The binder covers a mostly helical face of a DUF465 domain-containing protein from Pseudomonadota. Two helices and part of the loop between them form the surface, which mixes aliphatic side chains and a tyrosine with glutamines and charged residues. The binder is a nanobody of 126 residues. All structures and outcomes described here are computed predictions, and none comes from a laboratory measurement.

Target sequence: MQTEHLDHALEQEFAGHGQTIHNLKVSDPAFKSLLELNHQIWREIHNIENGVTAASDDYLTALRKQRLSILDDVARHISAAEQ

Starting nanobody: QVQLVESGGGSVQAGGSLRLSCAASGNIRIFIYAGWFRQAPGKEREGVAALITGTDYTYYADSVKGRFTVSLDNAKNTVYLQMNSLKPEDTALYYCAAIRSSYGELRLRPEDVDYWGQGTQVTVSA

Predicted structure:
């Protein structure tokens, strides 16, 4: 029921683009899938950082890199939609 | 609805090499992991190799470490499995897989796979 912490973090990362994000979530299944993946990766990172899930430092680093890559893809979608 | 299509299987003598390809119809980067499973006759499907998309992090089954290499070409939206020093025990139907879930360490469990390819046969003769 509560995924809005991630949604708030995403909205802060892309401040001023909230309407574009909303429109893309509704109209673009690929974009929606990117946001769902970002949320899933964020949750896994959070669980590792808080000790809920055990993982190696290399694995955690890889997830952080993956999340940054996803956020770059999100940024590209937003930029394309606003042109 | 991602579709995964494998190619590159075939017959080879022990010690030989093959390169499998898995072309994805949708963006493979929307999955946390992409990789390869295999199923030999009479056995359960087992994980072979996988990577975390967008990174250099890879995972290999002990039986293939040092012989197999998994990679992803983002531009071609294609996952590869380079298989060297092949053994008769590597004979199997090889499946491409896309995975959204993980539980700390990358675990290649068939029940975690969201999309399967159709499979490509690899046969290694003695």
């Amino acid at each position: 029921m509560q995924t809005e912490h991630l949604d708030h973090a995403l909205e802060q990362e892309f401040a001023g683009h909230g309407q574009t994000i909303h429109n893309l979530k509704v109209s673009d299944p690929a974009f929606k899938s990117l946001l769902e993946l970002n949320h899933q990766i964020w949750r896994e990172i959070h669980n590792i950082e808080n000790g809920v899930t055990a993982a190696s430092d290399d694995y955690l680093t890889a997830l952080r890199k993956q999340r940054l890559s996803i956020l770059d893809d999100v940024a590209r979608h937003i930029s394309a939609a606003e042109q | 609805q991602v579709q995964l299509v494998e190619s590159g299987g075939g017959s080879v003598q022990a010690g030989g090499s093959l390169r499998l390809s898995c072309a994805a119809s949708g963006n493979i980067r929307i999955f946390i992991y992409a990789g390869w499973f295999r199923q030999a006759p009479g056995k359960e499907r087992e994980g072979v190799a996988a990577l975390i998309t967008g990174t250099d992090y890879t995972y290999y089954a002990d039986s293939v470490k040092g012989r197999f290499t998994v990679s992803l070409d983002n531009a071609k939206n294609t996952v590869y499995l380079q298989m060297n020093s092949l053994k008769p025990e590597d004979t199997a139907l090889y499946y491409c897989a896309a995975i959204r879930s993980s539980y700390g360490e990358l675990r290649l469990r068939p029940e975690d796979v969201d999309y399967w390819g159709q499979g490509t046969q690899v046969t290694v003769s003695a």

Numbering runs sequentially along each chain and follows no antibody scheme. At the outset, the nanobody's CDR1 lies across the target's S33, L34, L37, Q40 and I41 and reaches Y59, Q66 and S69. CDR2 covers the stretch from D58 to Q66, and CDR3 hydrogen-bonds to Q40, E44 and Y59. Every substitution is made in the nanobody, and each mutant is compared with the parent, the best design up to that point.

The first mutant combines R to H at position 100 with G to W at position 104, both in CDR3, and is predicted to impair binding. In the parent, the backbone of R100 hydrogen-bonds to the target's Q40, and that of G104 to E44 and Y59. The mutant cannot be placed reliably on the target. An indole may crowd a spot where glycine lets the backbone approach closely, but the two effects cannot be separated.

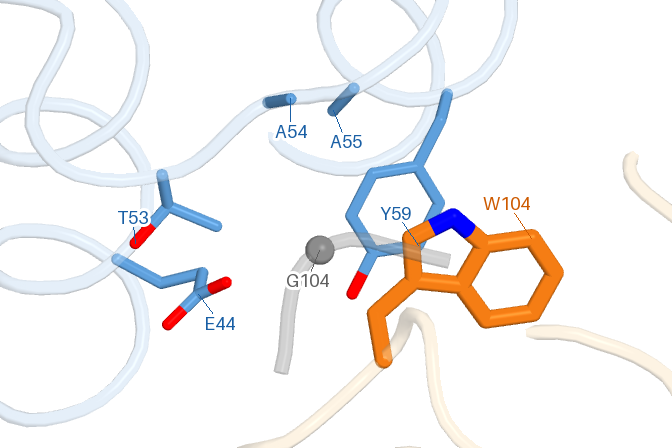
G to W at position 104 near the target's E44 and Y59, with the old side chain gray, the new one orange and target residues blue. Dashes in these pictures mark polar contacts in a single prediction; only those that persist from model to model count as bonds in the text.

Changing G to S at position 54, in CDR2, is expected to reduce affinity. G54 only grazes the target's S69, yet with serine the binding mode becomes uncertain. The loop may need a backbone conformation that glycine adopts more easily. The parent is kept.

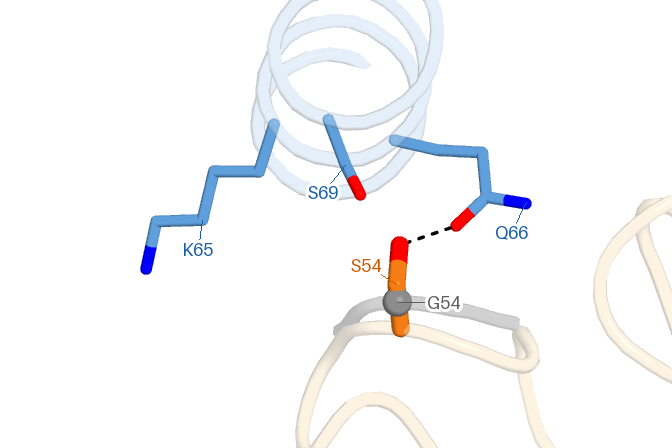
G to S at position 54, with the target's K65, Q66 and S69.

T to Q at position 55, together with R to Y at position 100, is predicted to impair binding severely. The compact T55 rests against the target's A62, K65 and Q66, and R100 offers its backbone to Q40. No dependable complex emerges for the mutant. A longer glutamine may fit poorly against the helix, though the tyrosine could equally be responsible.

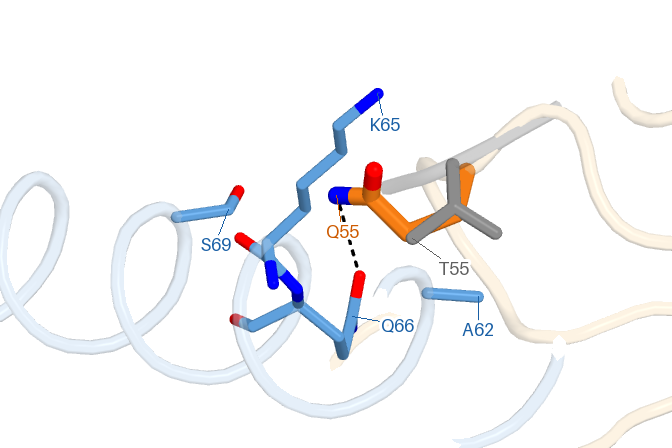
T to Q at position 55, with the target's A62, K65, Q66 and S69.

With Y to N at position 57 and L to I at position 106, affinity is expected to fall sharply. The ring of Y57 in CDR2 covers the target's D58, Y59 and A62, whereas L106 in CDR3 only brushes Y59. The mutant's placement is unresolved. Loss of the broad aromatic surface is the likelier cause, although it is not tested alone.

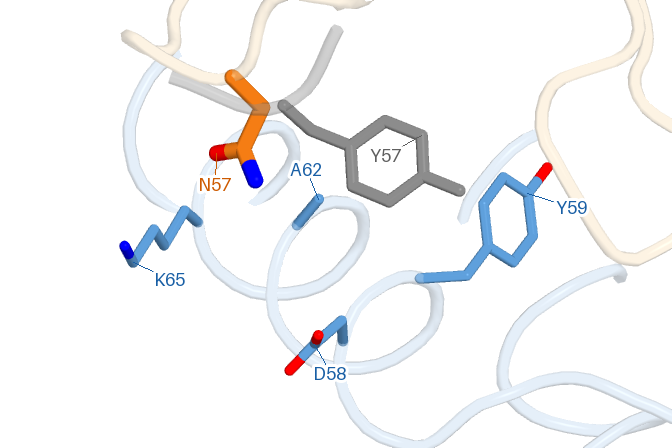
Y to N at position 57, with the target's D58, Y59, A62 and K65.

The next mutant carries Y to G at position 33 and T to V at position 53, and is predicted to improve binding. Y33 in CDR1 lies against the target's Y59 and hydrogen-bonds to it, while glycine makes no lasting contact. In CDR2, valine keeps the backbone hydrogen bond to the target's Q66 but gives up the one from threonine's hydroxyl. These losses do not explain the gain, and neither substitution can be credited alone. Both are carried forward in the new parent.

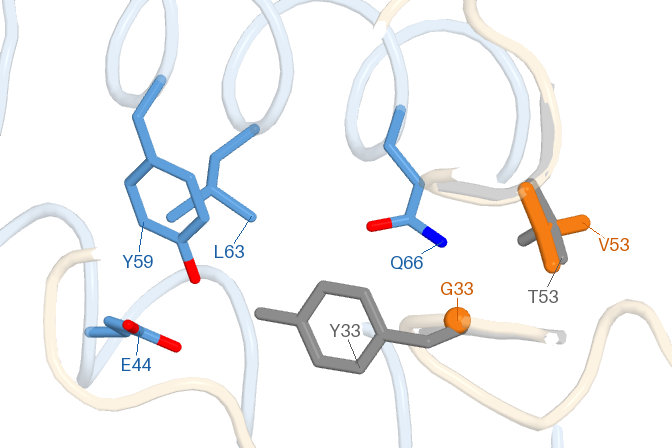
T to V at position 53 and Y to G at position 33, with the target's E44, Y59, L63 and Q66.

Pairing S to V at position 102 with G to Y at position 104 is expected to reduce affinity. Valine trades serine's hydrogen bond to the target's Y59 for contact with E44. Tyrosine loses glycine's backbone bond to E44 and finds no steady partner. The binder's I32 gains contact with the target's L37, and its E105 with A55 and S56, but these apparently fail to compensate.

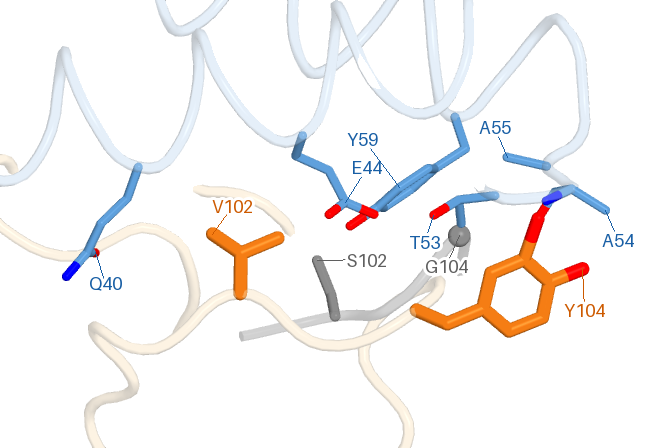
G to Y at position 104 and S to V at position 102, with the target's Q40, E44 and Y59.

A large loss of affinity is expected from F to V at position 31 combined with G to Q at position 104. The backbone of F31 in CDR1 hydrogen-bonds to the target's Q66, whereas valine only skims L37 and Q66. The backbone bond at position 104 moves from the target's E44 to Y59. The binder's S102 loses its own bond to Y59, while E105 settles against A55 and Y59. Both loops are disturbed, so the cause remains ambiguous.

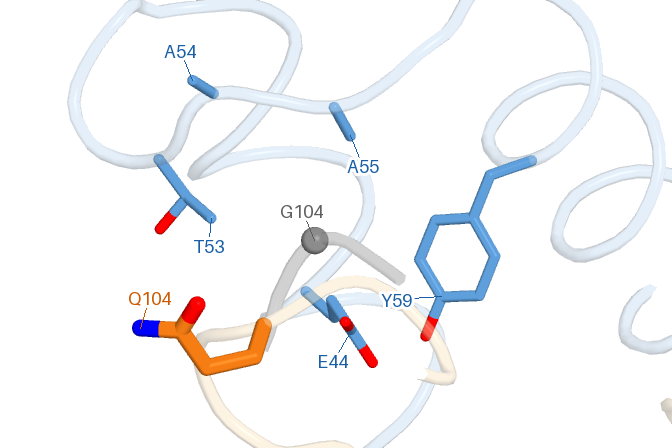
G to Q at position 104, with the target's E44, A55 and Y59.

On its own, S to Y at position 102 is predicted to impair binding. Serine hydrogen-bonds to the target's Y59, but tyrosine makes only glancing contact with E44. Although both carry a hydroxyl, tyrosine holds it much farther from the backbone, and its ring is probably too large for this site.

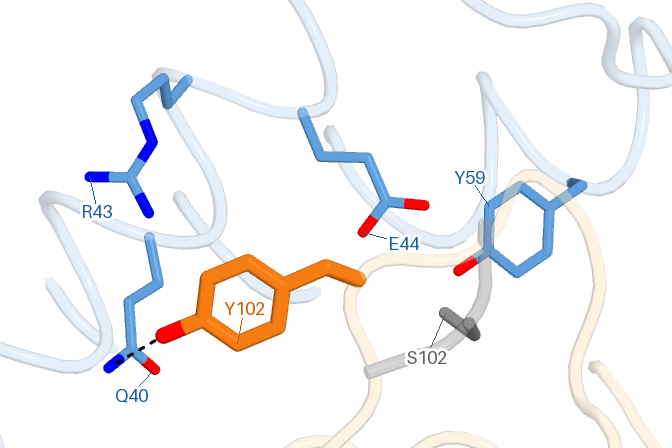
S to Y at position 102, with the target's Q40, R43, E44 and Y59.

Affinity is expected to drop when V changes to R at position 53. Arginine preserves the backbone hydrogen bond to the target's Q66, but the binder's F31 loses its bond to that same glutamine. A long, charged side chain may unsettle the meeting of CDR1 and CDR2 around Q66, so valine stays.

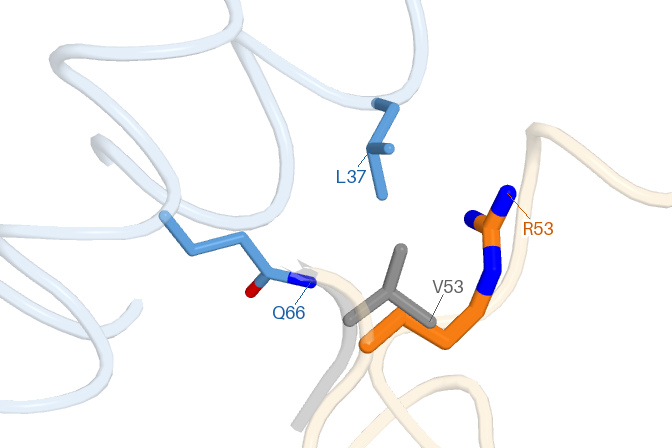
V to R at position 53, with the target's L37 and Q66.

The single substitution of F to I at position 31 is predicted to impair binding greatly. The parent's F31 bonds to the target's Q66 through its backbone, while the mutant has no trustworthy orientation on the target. A side chain can evidently matter even when the contact is made by the main chain, perhaps because it shapes the loop.

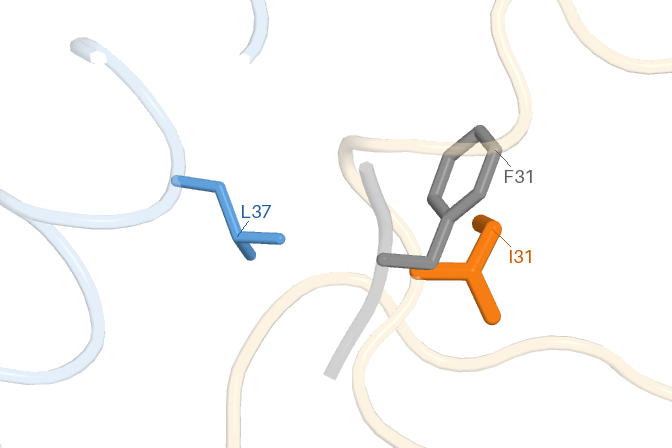
F to I at position 31, beside the target's L37.

F to L at position 31 is also expected to reduce affinity, though less drastically. Leucine retains the backbone bond to the target's Q66, so that contact does not explain the loss. Taken together, the variants suggest that the phenyl ring supports CDR1 best, and that branching next to the backbone, as in valine and isoleucine, is least well tolerated.

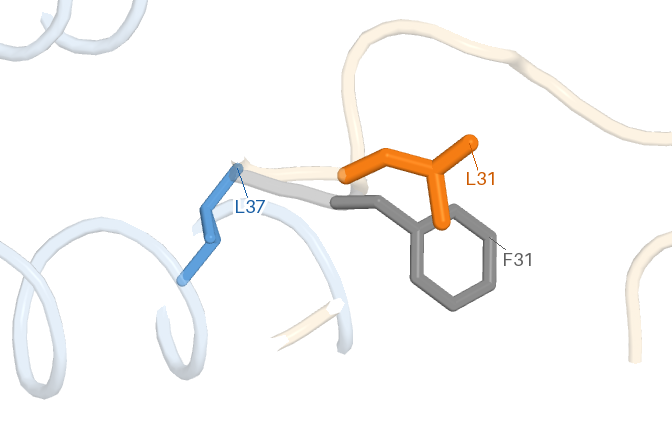
F to L at position 31, beside the target's L37.

Changing I to N at position 32, in CDR1, is predicted to improve binding. Isoleucine leans on the target's I41 and bonds to Q66 through its backbone. Asparagine gives up the I41 contact, keeps the backbone bond and adds a side-chain hydrogen bond to Q66. Amides can both donate and accept hydrogen bonds, and pairing them here seems worth more than the lost nonpolar contact. This mutant becomes the parent.

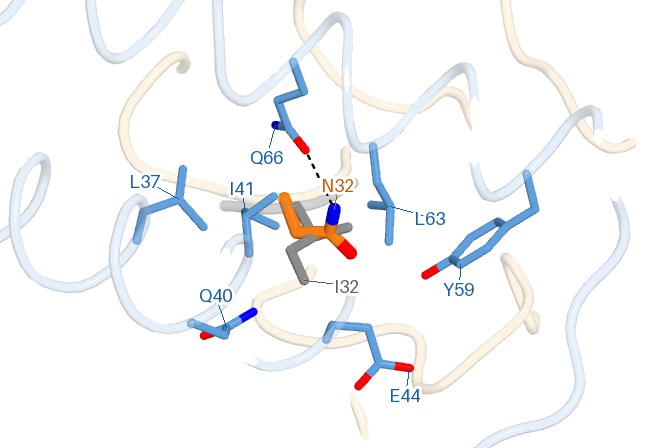
I to N at position 32, with the target's L37, Q40, I41 and Q66.

A mutant with I to N at position 30 and L to N at position 106 is expected to reduce affinity. I30 in CDR1 sits against the target's S33 and L34, while asparagine only brushes A30, L34 and L37. Position 106 loses its faint contact with the target's Y59. The binder's F31 also releases Q66 and its S102 leaves Y59, despite new contacts from N32, G104 and E105. A polar residue may suit the leucine-rich patch poorly.

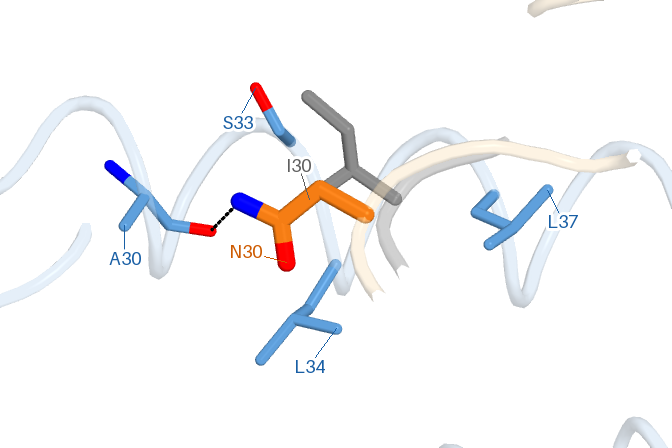
I to N at position 30, with the target's A30, S33, L34 and L37.

R to P at position 107, in CDR3, is predicted to impair binding severely. R107 has no persistent contact with the target, yet the proline mutant lacks a well-defined binding mode. Proline restricts the backbone and removes an amide hydrogen, so it may distort the loop that presents the contacting residues.

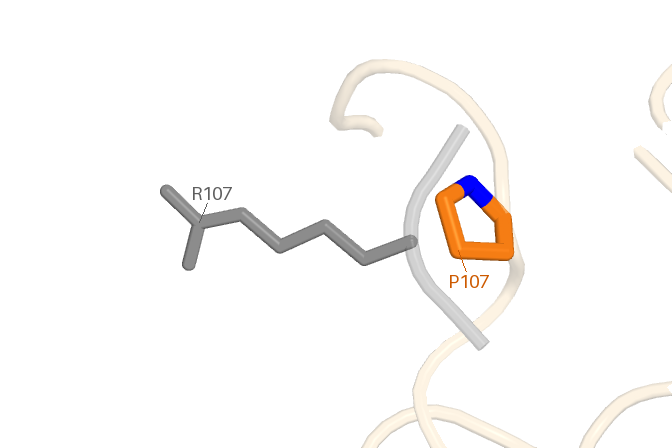
R to P at position 107, with no target residue close enough to be drawn.

A steep decline in affinity is expected for Y to W at position 103. Tyrosine lightly touches the target's E44, T53 and Y59, and tryptophan holds none of them steadily. The binder's N32 gains contact with L37, but hydrogen bonds vanish from its F31 to Q66, R100 to Q40 and S102 to Y59. Such widespread losses suggest that the larger ring shifts the whole nanobody.

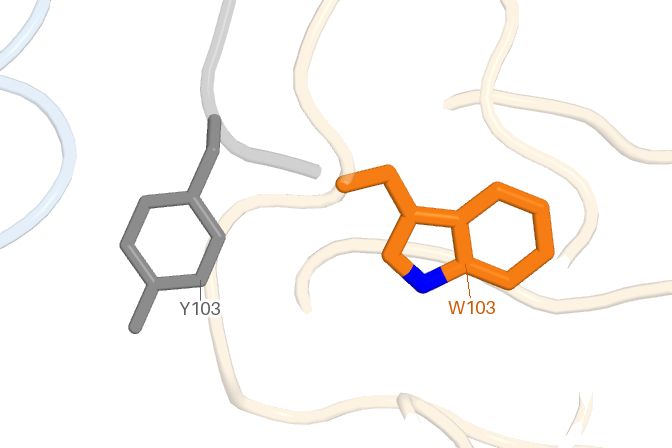
Y to W at position 103, with the old binder laid onto the new pose and no target residue close enough to be drawn.

I to N at position 30, this time with G to Y at position 33, is predicted to impair binding greatly. N30 keeps contact with the target's S33 but loses L34, and the restored tyrosine only grazes Y59. In CDR3, R100 lets go of the target's Q40 and S102 of Y59, while G104 bonds to Y59 and E105 to S56. The tyrosine may compete with CDR3 for space near Y59, though its effect is not isolated.

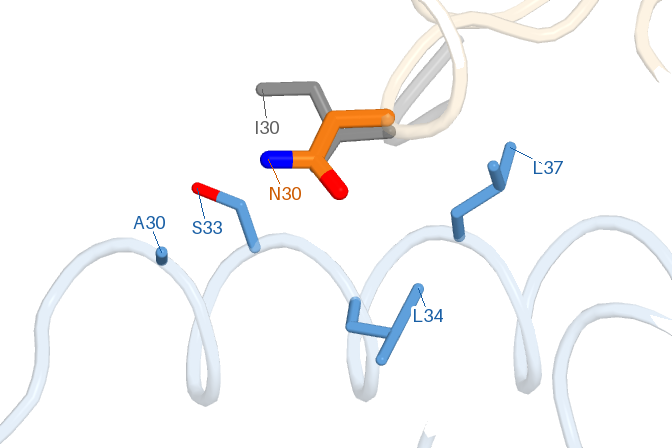
I to N at position 30, shown with the target's A30, S33, L34 and L37.

Combining I to V at position 30 with S to L at position 102 is expected to reduce affinity sharply. The shorter valine reaches the target's S33 but no longer L34. Leucine stays against the target's Y59 but cannot make serine's hydrogen bond. A new salt bridge from the binder's R100 to the target's E36 apparently does not offset these losses.

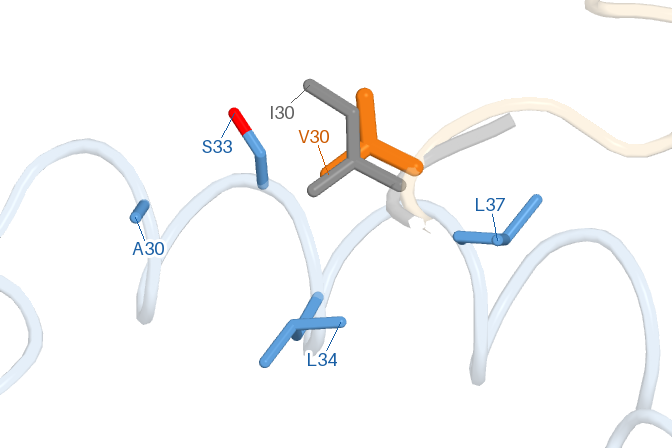
I to V at position 30, with the target's A30, S33, L34 and L37.

S to V at position 102, together with L to N at position 106, is predicted to improve binding. Position 102 leaves the target's Y59 to nestle against Q40, I41 and E44, with a backbone hydrogen bond to Q40. N106 makes no steady contact, where leucine brushed Y59. The binder's R100 exchanges its backbone bond to Q40 for a salt bridge with E36, and E105 hydrogen-bonds to the side chain and backbone of the target's S56, while G104 loses its bond to E44. CDR3 appears to reseat, with valine possibly taking over the I41 contact once made by I32. Each substitution appeared earlier in an unfavorable pair, so context seems to matter and neither earns sole credit. Both are kept.

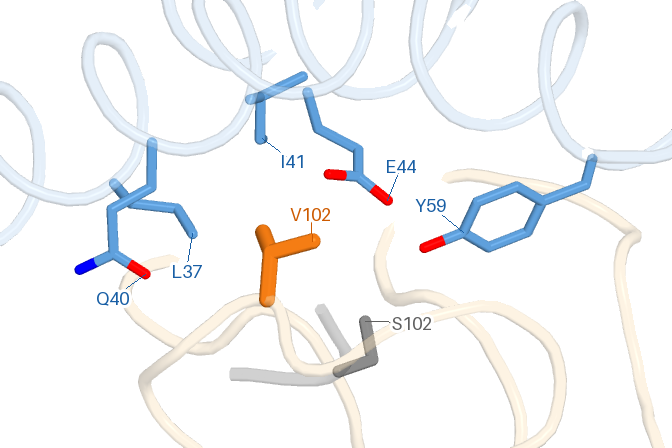
S to V at position 102, with the target's Q40, I41, E44 and Y59 and the old binder laid onto the new pose.

This last mutant is the best design overall, with a confidently modelled interface and predicted binding far better than at the start. It carries N32, G33, V53, V102 and N106.

Final nanobody: QVQLVESGGGSVQAGGSLRLSCAASGNIRIFNGAGWFRQAPGKEREGVAALIVGTDYTYYADSVKGRFTVSLDNAKNTVYLQMNSLKPEDTALYYCAAIRSVYGENRLRPEDVDYWGQGTQVTVSA

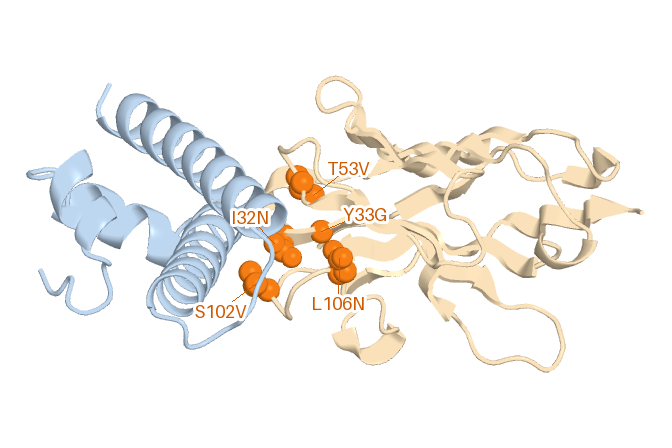
The whole final complex, with the target pale blue, the binder pale orange and side chains that differ from the start as orange spheres.

The predictions favor a binder that surrounds the target's Q66 with hydrogen bonds, from the backbones of positions 31, 32 and 53 and from an asparagine side chain at 32. Phenylalanine is preferred at 31, and valine over arginine at 53. The favored design covers the target's S33 and L34 with I30, and the helix from D58 to Q66 with I52, T55 and Y57. At its edge, R29 forms a salt bridge with the target's D73, although it also lies near the like-charged R76.

In CDR3, the models favor R100 against the target's S33 and E36, S101 bonded to Q40, and E105 against S56 and Y59. A compact valine at 102, accompanied by N106, fits among the target's Q40, I41 and E44. The predictions argue against replacing G54 with serine, placing larger rings at 102 or 103, or putting proline at 107. They also discourage shortening I30, removing the ring of Y57 and enlarging G104, although those substitutions are seen only in combination with others.